# Nanobody substitutions against a Burkholderiaceae TNT domain-containing protein

Target, a TNT domain-containing protein from Burkholderiaceae (possibly one domain of it): MAGFGASKTVDVVSEAANSTSTSTAIQTYWPPNSGFFTQPVNQTLEAGTVVSRYGGFYDASGNFVDYGNFVAPADIPYGMRALPPGTDASKPLSVYQVVTPIQNVPTGPASPWFGELGLGTQHQLPLTIQDYLDSGALQLLNRTNPTK

Starting nanobody, numbered sequentially along the chain: QVQLQESGGGLVQPGGSLRLSCAASGFTSSNIVMGWFRQAPGKEREFVAASNWSVGRTNYADSVKGRFTISTDNAKNTVYLQMNSLNSGDTAVYYCAAGDGRYGDMIIMSDYNYWGQGTQVTVSS

Modelled complex:
């Protein structure tokens, strides 16, 4: 019973559940279904909701920029986010408060992947972090930059 | 399995235009970020342009803003790079790349996990 549904490399023993014609590096690096473990349900992120994300970078002028669009409730432990190895060491962690309600946000548990537990709630925002910061719909509360 | 194939490169005079195409197949995620990178001889690969399909956001390197336009044709699973007002600094191999907006940013090369084989663009008088 090799571990199906995880980011683990599909070993040759797992090939019995698949056709033997899938004999090469057959697993995509990214989880399917945009990383949702189950079919997401659209929700509204109400004003006052606090979310966080590992992501973004500093441009040549030193300004923070983040063109990603996934966040989680701020208190979700790192392992429940199921992020690629080393993300917490290489990406800033930003905590945002929702100022203007964000409608139609696919929401559900993250798939176990990358050797991480997953199952923490994730939100797929309709626009990028930068779009919401530019409009004022998200407000930065705190940012912790990686030490390395 | 994800596959990316670039086309449309070639030789062009300064001030000319080219349109690069990248045909994508094998994606099962709806949160795709497609990017173009380039590598000039003796230089490191650098970001050119990217599009996050799910949110319609684009971004461009400063050196190409106003001259290059990234666009998509979802029916063909193809991303394009329209390159106008080309100059000798644009000579490079151009690579199409794909990532996922959940995990990374549109401009960081290590956030892209799938790469095409590249297409040569040469701007020469």
């Amino acid at each position: 019973m090799a571990g199906f549904g995880a980011s683990k490399t599909v070993d040759v023993v797992s090939e019995a559940a698949n056709s033997t014609s899938t004999s090469t590096a057959i697993q995509t690096y990214w989880p399917p279904n945009s990383g949702f473990f189950t079919q997401p349900v659209n929700q509204t992120l109400e004003a006052g909701t606090v979310v966080s994300r590992y992501g973004g970078f500093y441009d040549a002028s030193g300004n923070f920029v983040d063109y990603g669009n996934f966040v989680a409730p701020a208190d979700i432990p790192y392992g429940m986010r199921a992020l690629p190895p080393g993300t917490d060491a290489s990406k800033p962690l930003s905590v945002y408060q929702v100022v203007t309600p964000i409608q139609n946000v696919p929401t559900g548990p993250a798939s176990p992947w990358f050797g991480e537990l997953g199952l923490g709630t994730q939100h797929q925002l309709p626009l990028t972090i930068q779009d919401y910061l530019d409009s004022g719909a998200l407000q930065l509360l705190n940012r912790t930059n990686p030490t390395k | 399995q994800v596959q990316l194939q670039e086309s449309g490169g070639g030789l062009v005079q300064p001030g000319g235009s080219l349109r690069l195409s990248c045909a994508a197949s094998g994606f099962t995620s709806s949160n795709i970020v497609m990017g173009w990178f380039r590598q000039a001889p003796g230089k490191e690969r650098e970001f050119v342009a990217a599009s996050n399909w799910s949110v319609g956001r684009t971004n461009y390197a400063d050196s190409v803003k106003g001259r290059f336009t990234i666009s998509t044709d979802n029916a063909k699973n193809t991303v394009y790079l329209q390159m106008n007002s080309l100059n000798s600094g644009d000579t490079a191999v151009y690579y199409c790349a794909a990532g996922d907006g959940r995990y990374g940013d549109m401009i960081i090369m290590s956030d892209y996990n799938y790469w095409g084989q590249g297409t040569q663009v040469t701007v020469s008088s």

All structures and outcomes here are computed rather than measured, and experiments might show otherwise.

## p.Ser54Gly and p.Arg102Ile

The binder's Ser54 (CDR2) grazes target Asn69 and Gln124. Its Arg102 (CDR3) lies against target Gly35, Phe70 and Gln122, hydrogen bonding to Arg53, Gln122 and the backbones of Arg81 and Ala82. What do glycine and isoleucine do in their place?

Computed binding goes down sharply, and the starting design remains the incumbent. No reliable complex emerges. Losing arginine's side-chain hydrogen bonds is a plausible cause, though the substitutions are not separated.

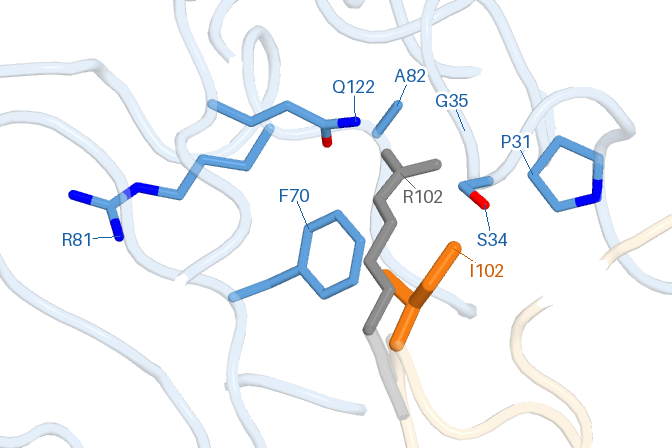
Binder p.Arg102Ile (old side chain gray, new orange) among target residues (blue) including Phe70, Arg81, Ala82 and Gln122. The close-ups each come from a single predicted structure, whose polar contacts are dashed; the text counts only contacts that most of the models share.

## p.Tyr103Phe

In CDR3, Tyr103 nestles among target Trp30, Pro31, Leu83, Pro84 and Phe114. Does its hydroxyl matter?

Phenylalanine is predicted to be tolerated, without gain, so the incumbent stays. In a shifted pose, the ring keeps Trp30, Pro84 and Phe114 but leaves Pro31 and Leu83. This nonpolar pocket probably depends on the ring more than the hydroxyl.

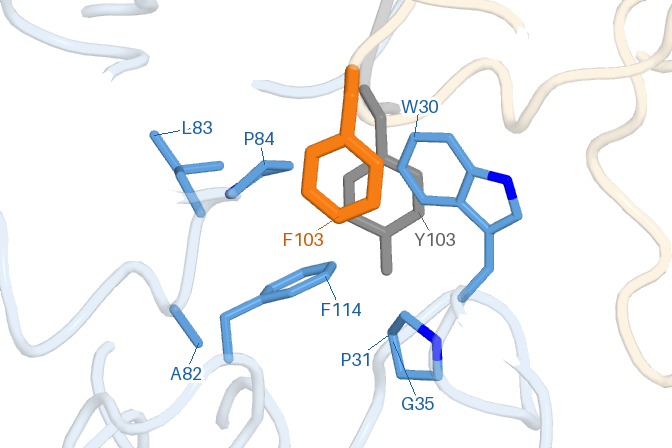
Binder p.Tyr103Phe with target Trp30, Pro31, Leu83, Pro84 and Phe114.

## p.Arg102Asp

Binder Arg102 reaches target Phe70, Gln122 and the Arg81–Ala82 backbone. How does aspartate compare?

The variant is predicted to bind far worse and is dropped. Its placement becomes uncertain. Like isoleucine, aspartate is shorter and cannot donate side-chain hydrogen bonds, suggesting that the site needs arginine's reach and donors.

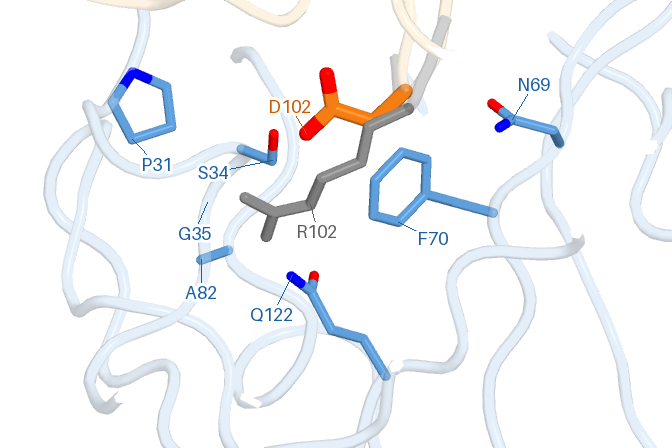
Binder p.Arg102Asp with target Phe70, Ala82 and Gln122.

## p.Ile107Asp

Ile107 in CDR3 rests against target Phe57. What happens when it becomes an acid?

Computed binding goes up greatly, making this the incumbent. Asp107 still touches Phe57, but the pose moves: binder Thr28 now hydrogen bonds to target Thr28, and binder Asn31 leaves target Phe70 to bond with Ser34. The contact at 107 does not itself explain the gain, which may come from the repositioning.

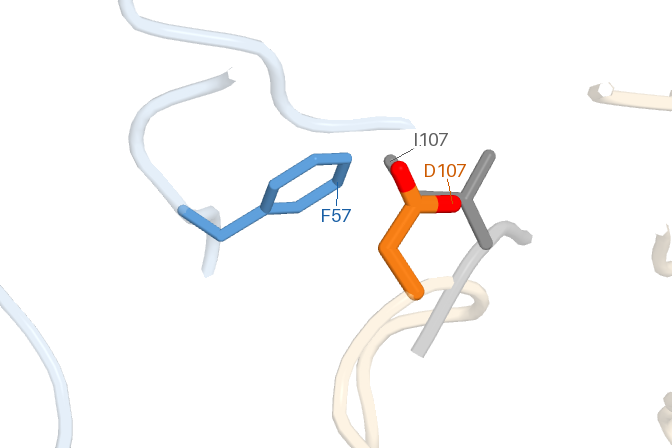
Binder p.Ile107Asp beside target Phe57.

## p.Asn52Gly

Asn52 in CDR2 only brushes target Tyr67. Can the binder do without this side chain?

Removing it is expected to hurt badly, and the incumbent stands. The model finds no dependable arrangement. So faint a contact hardly explains this; glycine may make CDR2 too flexible.

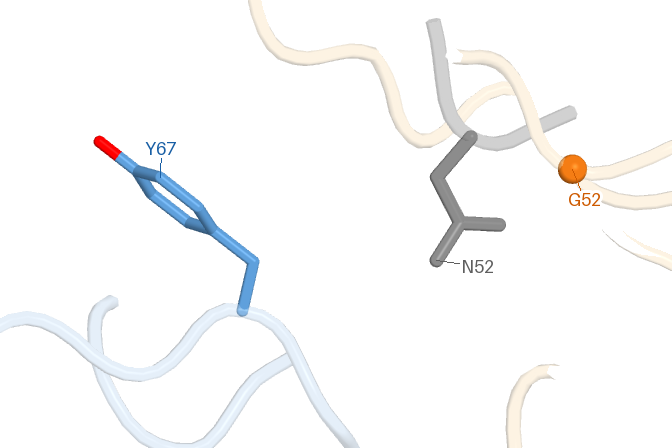
Binder p.Asn52Gly near target Tyr67.

## p.Asn113Gln

The binder's Asn113 (CDR3) touches target Tyr29 and Trp30, hydrogen bonding to the latter. What does a longer amide do?

It is predicted to be highly damaging and is discarded. Gln113 keeps both neighbors without the hydrogen bond, and the pose shifts, breaking CDR1's bonds to target Thr28 and Ser34. The longer, more flexible side chain may fit poorly against these rings.

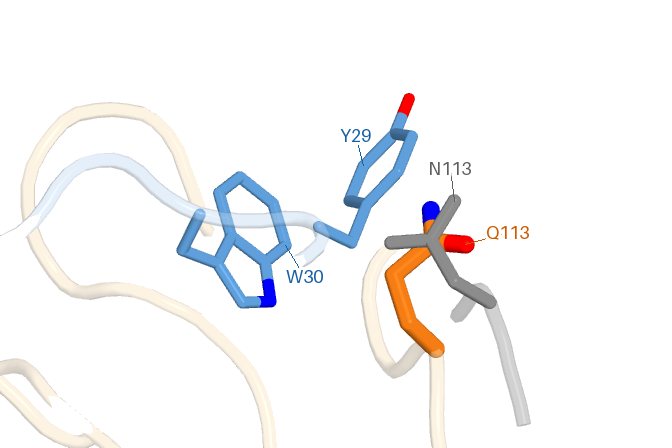
Binder p.Asn113Gln with target Tyr29 and Trp30.

## p.Met109Leu and p.Ser110Asp

Neither Met109 nor Ser110 in CDR3 consistently touches the target. What follows when they become leucine and aspartate?

Computed binding goes down, so the incumbent is kept. The new residues make no lasting contact either, yet the binder moves and its Asn31 loses the bond to target Ser34. The effect is presumably indirect, perhaps through loop shape.

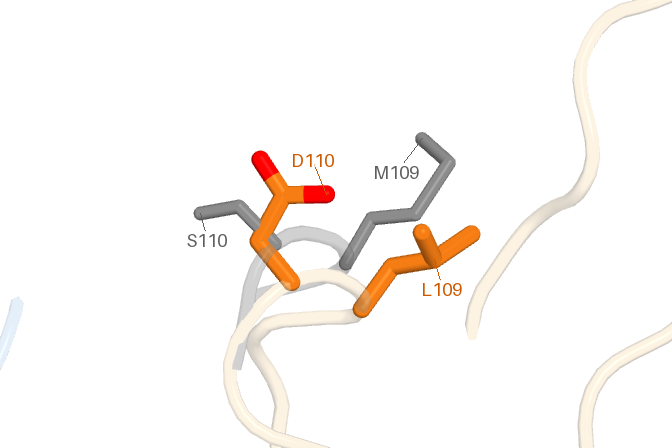
Binder p.Met109Leu and p.Ser110Asp, with no target residue close enough to draw.

## p.Arg102Ile, p.Tyr103Trp and p.Asp105Tyr

In the incumbent's CDR3, Arg102 contacts target Pro31, Ser34, Arg53 and Phe70, and Tyr103 fills its nonpolar pocket. Asp105 meets target Gly56 and Phe57 and forms a salt bridge with Lys91, though it lies near acidic Asp66. How do isoleucine, tryptophan and tyrosine fare?

Together they are expected to hurt severely and are rejected. No trustworthy complex results. This matches the earlier losses of Arg102, leaving the aromatic substitutions impossible to judge individually.

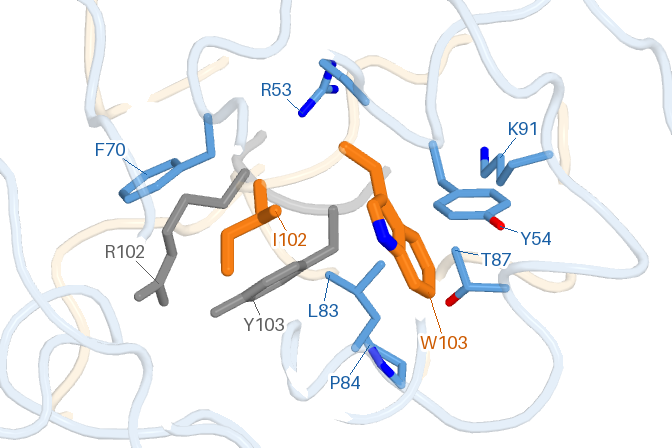
Binder p.Tyr103Trp and p.Arg102Ile with target Arg53, Phe70, Leu83 and Pro84.

## p.Gly99Ala and p.Asp105Asn

Gly99 in CDR3 skims target Trp30, while binder Asp105 bonds to the target's Gly56 backbone and pairs with Lys91. What comes of adding a methyl group and neutralizing the acid?

The pair is predicted to bind worse and is set aside. Ala99 still only skims Trp30. Asn105 keeps target Phe57 and bonds to the Tyr67 backbone, but loses Gly56 and the salt bridge. That attraction may outweigh any repulsion from target Asp66, although this trial does not isolate it.

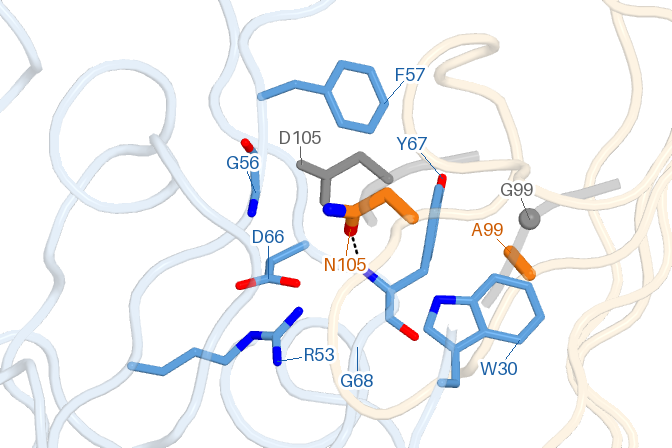
Binder p.Asp105Asn and p.Gly99Ala with target Trp30, Gly56, Phe57, Asp66 and Tyr67.

## p.Ile108Leu

Ile108 in CDR3 leans on target Phe57. Is its isomer interchangeable with it?

Computed binding goes down steeply, leaving the incumbent in place. The complex is no longer modelled with confidence. With size and hydrophobicity unchanged, isoleucine's branching near the backbone probably matters for the fit or the loop's shape.

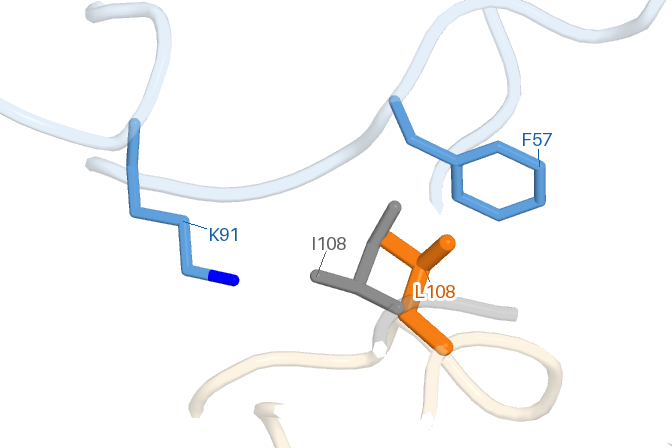
Binder p.Ile108Leu with target Phe57 and Lys91.

## p.Trp53Glu, p.Gly99Leu and p.Met109Leu

The binder's Trp53 (CDR2) and Met109 have no stable target contacts, and Gly99 grazes target Trp30. What do glutamate and two leucines bring?

The combination is predicted to be advantageous and becomes the incumbent. Glu53 and Leu109 make no lasting contact, and Leu99 only grazes Trp30. As the pose shifts, binder Arg102 loses some contact with target Pro31 and Arg53. The contacts do not explain the gain, and no single substitution can claim it.

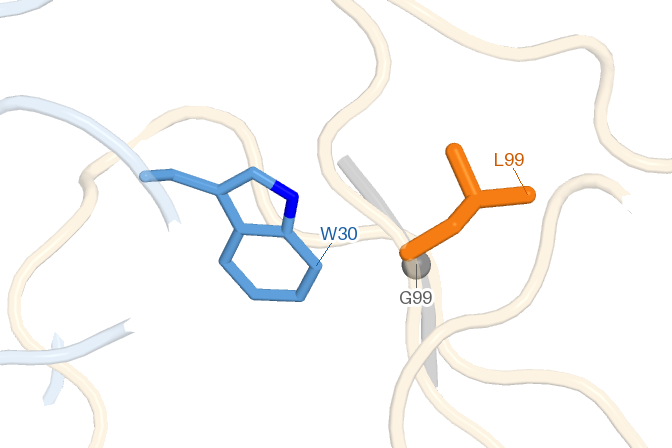
Binder p.Gly99Leu near target Trp30.

## p.Thr28Arg, p.Asp100Thr and p.Tyr114His

Binder Thr28 (CDR1) hydrogen bonds to target Thr28. In CDR3, Asp100 touches target Trp30, while Tyr114 touches Tyr29 and Trp30 and bonds to the Tyr29 backbone. What happens with arginine, threonine and histidine here?

Computed binding goes down a long way, and the incumbent holds. Arg28 merely brushes target Pro32 and Asn33. Thr100 and His114 both keep Trp30, but His114 loses Tyr29. Hydrogen bonds and charges change together, so the cause is unresolved.

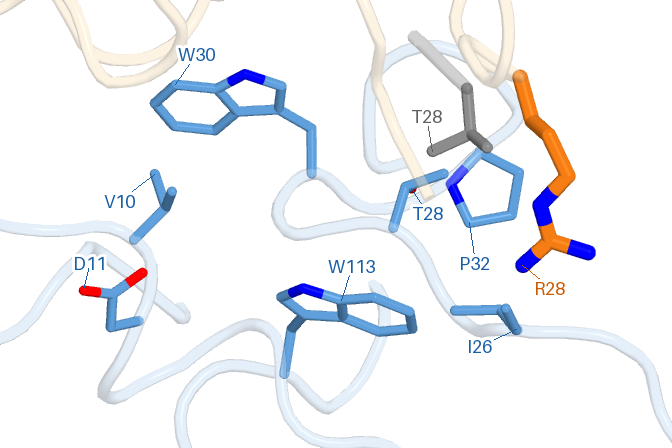
Binder p.Thr28Arg with target Thr28, Trp30 and Pro32.

## p.Thr28Trp

What if binder Thr28, with its hydrogen bond to target Thr28, alone becomes tryptophan?

Predicted binding is about the same, and the incumbent is retained. Trp28 finds no steady partner, and binder Phe27 loses target Trp30. The threonine's hydrogen bond therefore seems dispensable.

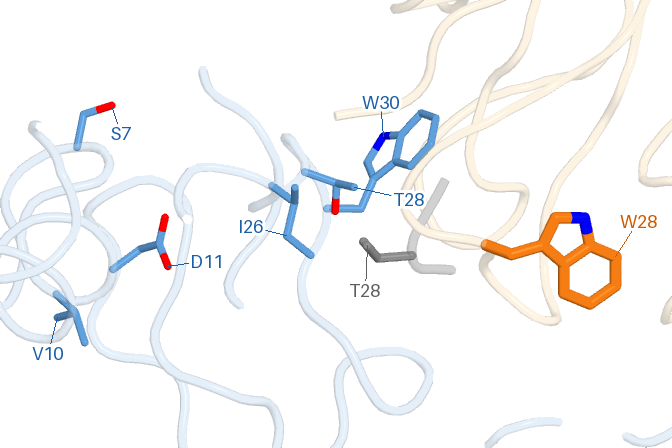
Binder p.Thr28Trp with target Ile26, Thr28 and Trp30.

## p.Arg57Lys and p.Asp111Asn

Arg57 (CDR2) lies along target Tyr67 and forms a salt bridge with Asp131; Asp111 (CDR3) forms one with target Lys91. Can lysine and asparagine stand in?

The variant is predicted to bind much worse and is not kept. It has no convincing pose. Lysine retains the charge but lacks arginine's flat, forked tip, while asparagine gives up the charge altogether. Either could be responsible.

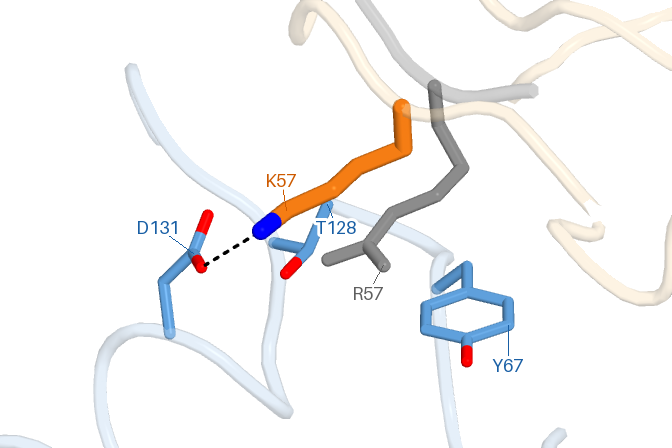
Binder p.Arg57Lys with target Tyr67, Thr128 and Asp131.

## p.Ser29Asn and p.Ile108Trp

Ser29 (CDR1) lightly touches target Gly5 and Ala6, and binder Ile108 sits against target Phe57. How do the larger asparagine and tryptophan perform?

They are predicted to be very damaging, so the incumbent continues. In a shifted pose, Asn29 gains hydrogen bonds to the backbone of target Pro31, Asn33 and Ser34, but Trp108 only grazes Phe57 and Lys91. Given the leucine result, losing Ile108 is the likelier cause.

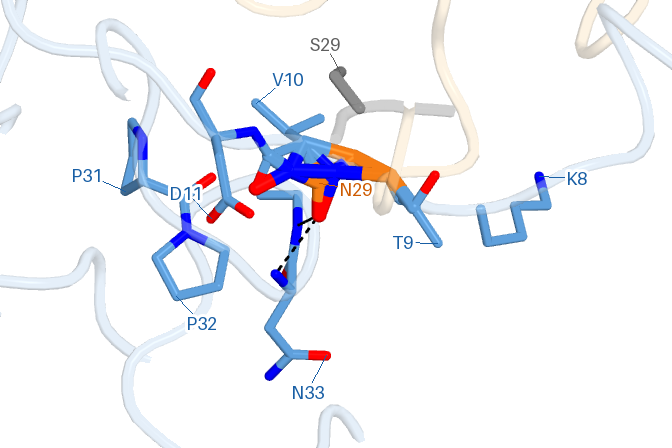
Binder p.Ser29Asn with target Pro31, Pro32, Asn33 and Ser34.

## p.Asn52Leu and p.Asn113His

Binder Asn52 now has no steady target contact, while Asn113 touches target Tyr29 and hydrogen bonds to Trp30. What do leucine and histidine change?

The pair is expected to help and takes over as the incumbent. Leu52 brushes target Tyr67 and Asn69, and His113 touches Tyr29 and Trp30. CDR1 loses contact with Trp30 but gains hydrogen bonds to target Asn33 and Ser34.

Like glutamine, histidine lacks the bond to Trp30, so that bond appears inessential, and a flat ring may suit these aromatic neighbors better. Leucine may support CDR2 where glycine could not. Neither effect is isolated.

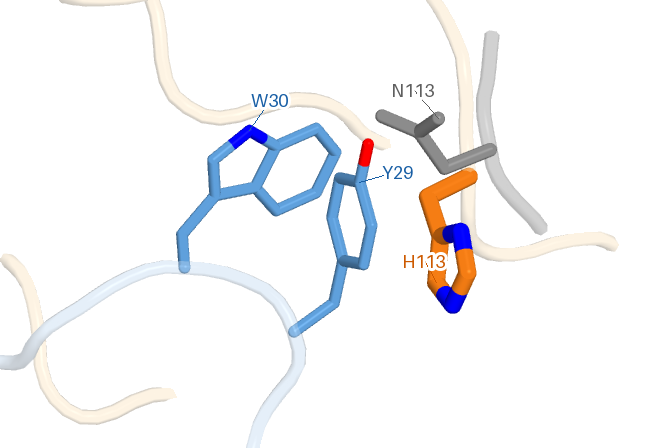
Binder p.Asn113His with target Tyr29 and Trp30.

## p.Ser54Lys, p.Asp100Asn and p.Asp111Ser

The binder's Ser54 grazes target Asn69, its Asp100 touches Trp30, and its Asp111 pairs with Lys91. What results from adding a lysine and removing both acids?

Computed binding goes down heavily, and the incumbent is unchanged. Lys54 skims target Gln124, Asn100 keeps Trp30, and Ser111 only brushes Trp30 and Lys91. The lost salt bridge is a reasonable suspect, but each of these positions has also featured in another damaging combination.

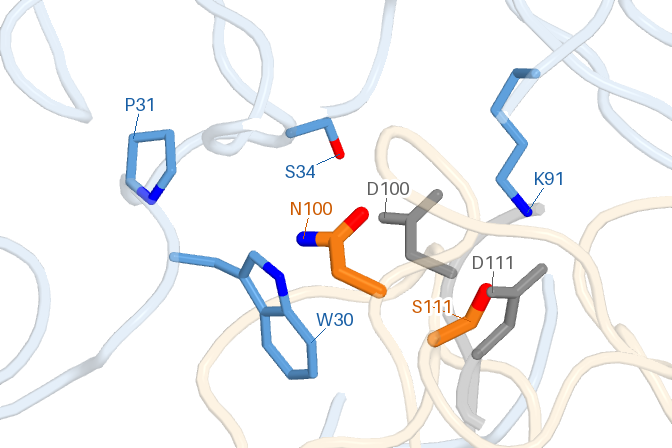
Binder p.Asp100Asn and p.Asp111Ser with target Trp30 and Lys91.

## p.Tyr114Gly

Binder Tyr114 touches target Trp30 and bonds to the Tyr29 backbone. What does removing its side chain do?

The substitution is predicted to be tolerated, with little change, and the incumbent stays. Gly114 has no lasting target contact, so the tyrosine apparently contributes little. With the tolerance of tryptophan at binder position 28, this casts suspicion on p.Asp100Thr in the earlier combination, without proving it responsible.

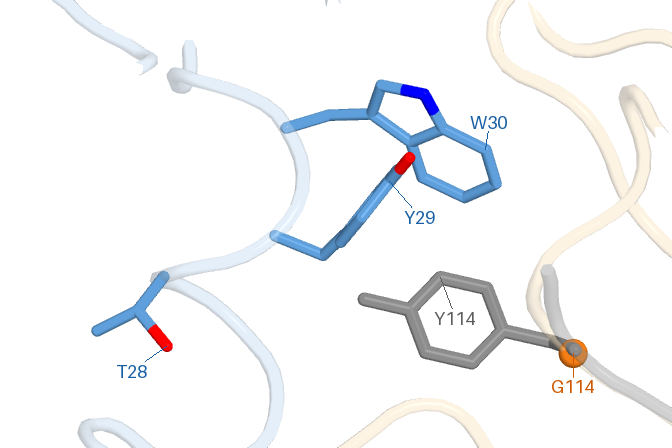
Binder p.Tyr114Gly with target Thr28, Tyr29 and Trp30.

## The resulting design

The best design overall carries p.Asn52Leu, p.Trp53Glu, p.Gly99Leu, p.Ile107Asp, p.Met109Leu and p.Asn113His. It is predicted to bind far better than the start, with a confidently modelled interface.

Its sequence: QVQLQESGGGLVQPGGSLRLSCAASGFTSSNIVMGWFRQAPGKEREFVAASLESVGRTNYADSVKGRFTISTDNAKNTVYLQMNSLNSGDTAVYYCAALDGRYGDMDILSDYHYWGQGTQVTVSS

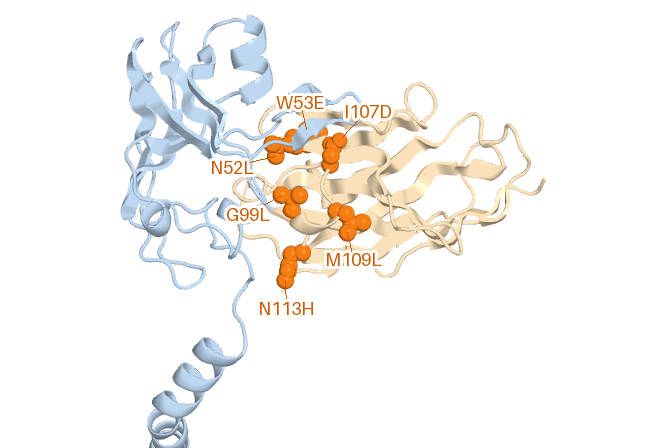
The whole final complex, with the target pale blue, the binder pale orange and side chains that differ from the start as orange spheres.

## What this target wants from a binder

The predictions favor an interface carried mainly by CDR3: arginine at 102 reaching target Phe70, Gln122 and the Arg81 backbone, tyrosine or phenylalanine at 103 in the pocket around target Trp30, Pro84 and Phe114, and isoleucine at 108 beside target Phe57. Aspartate at 107 gives the clearest individual predicted gain.

On evidence from combinations only, they also favor binder Asp105 facing target Arg53 and Lys91, Asp111 facing Lys91, Asp100 beside Trp30, and Arg57 spanning Tyr67 and Asp131. Binder Leu52 with His113, and Glu53 with Leu99 and Leu109, are favored as sets. Positions 28 and 114 appear more forgiving.

The predictions argue against shortening binder Arg102, reshaping Ile108, placing glycine at 52 or glutamine at 113, and neutralizing the acids that face target Lys91.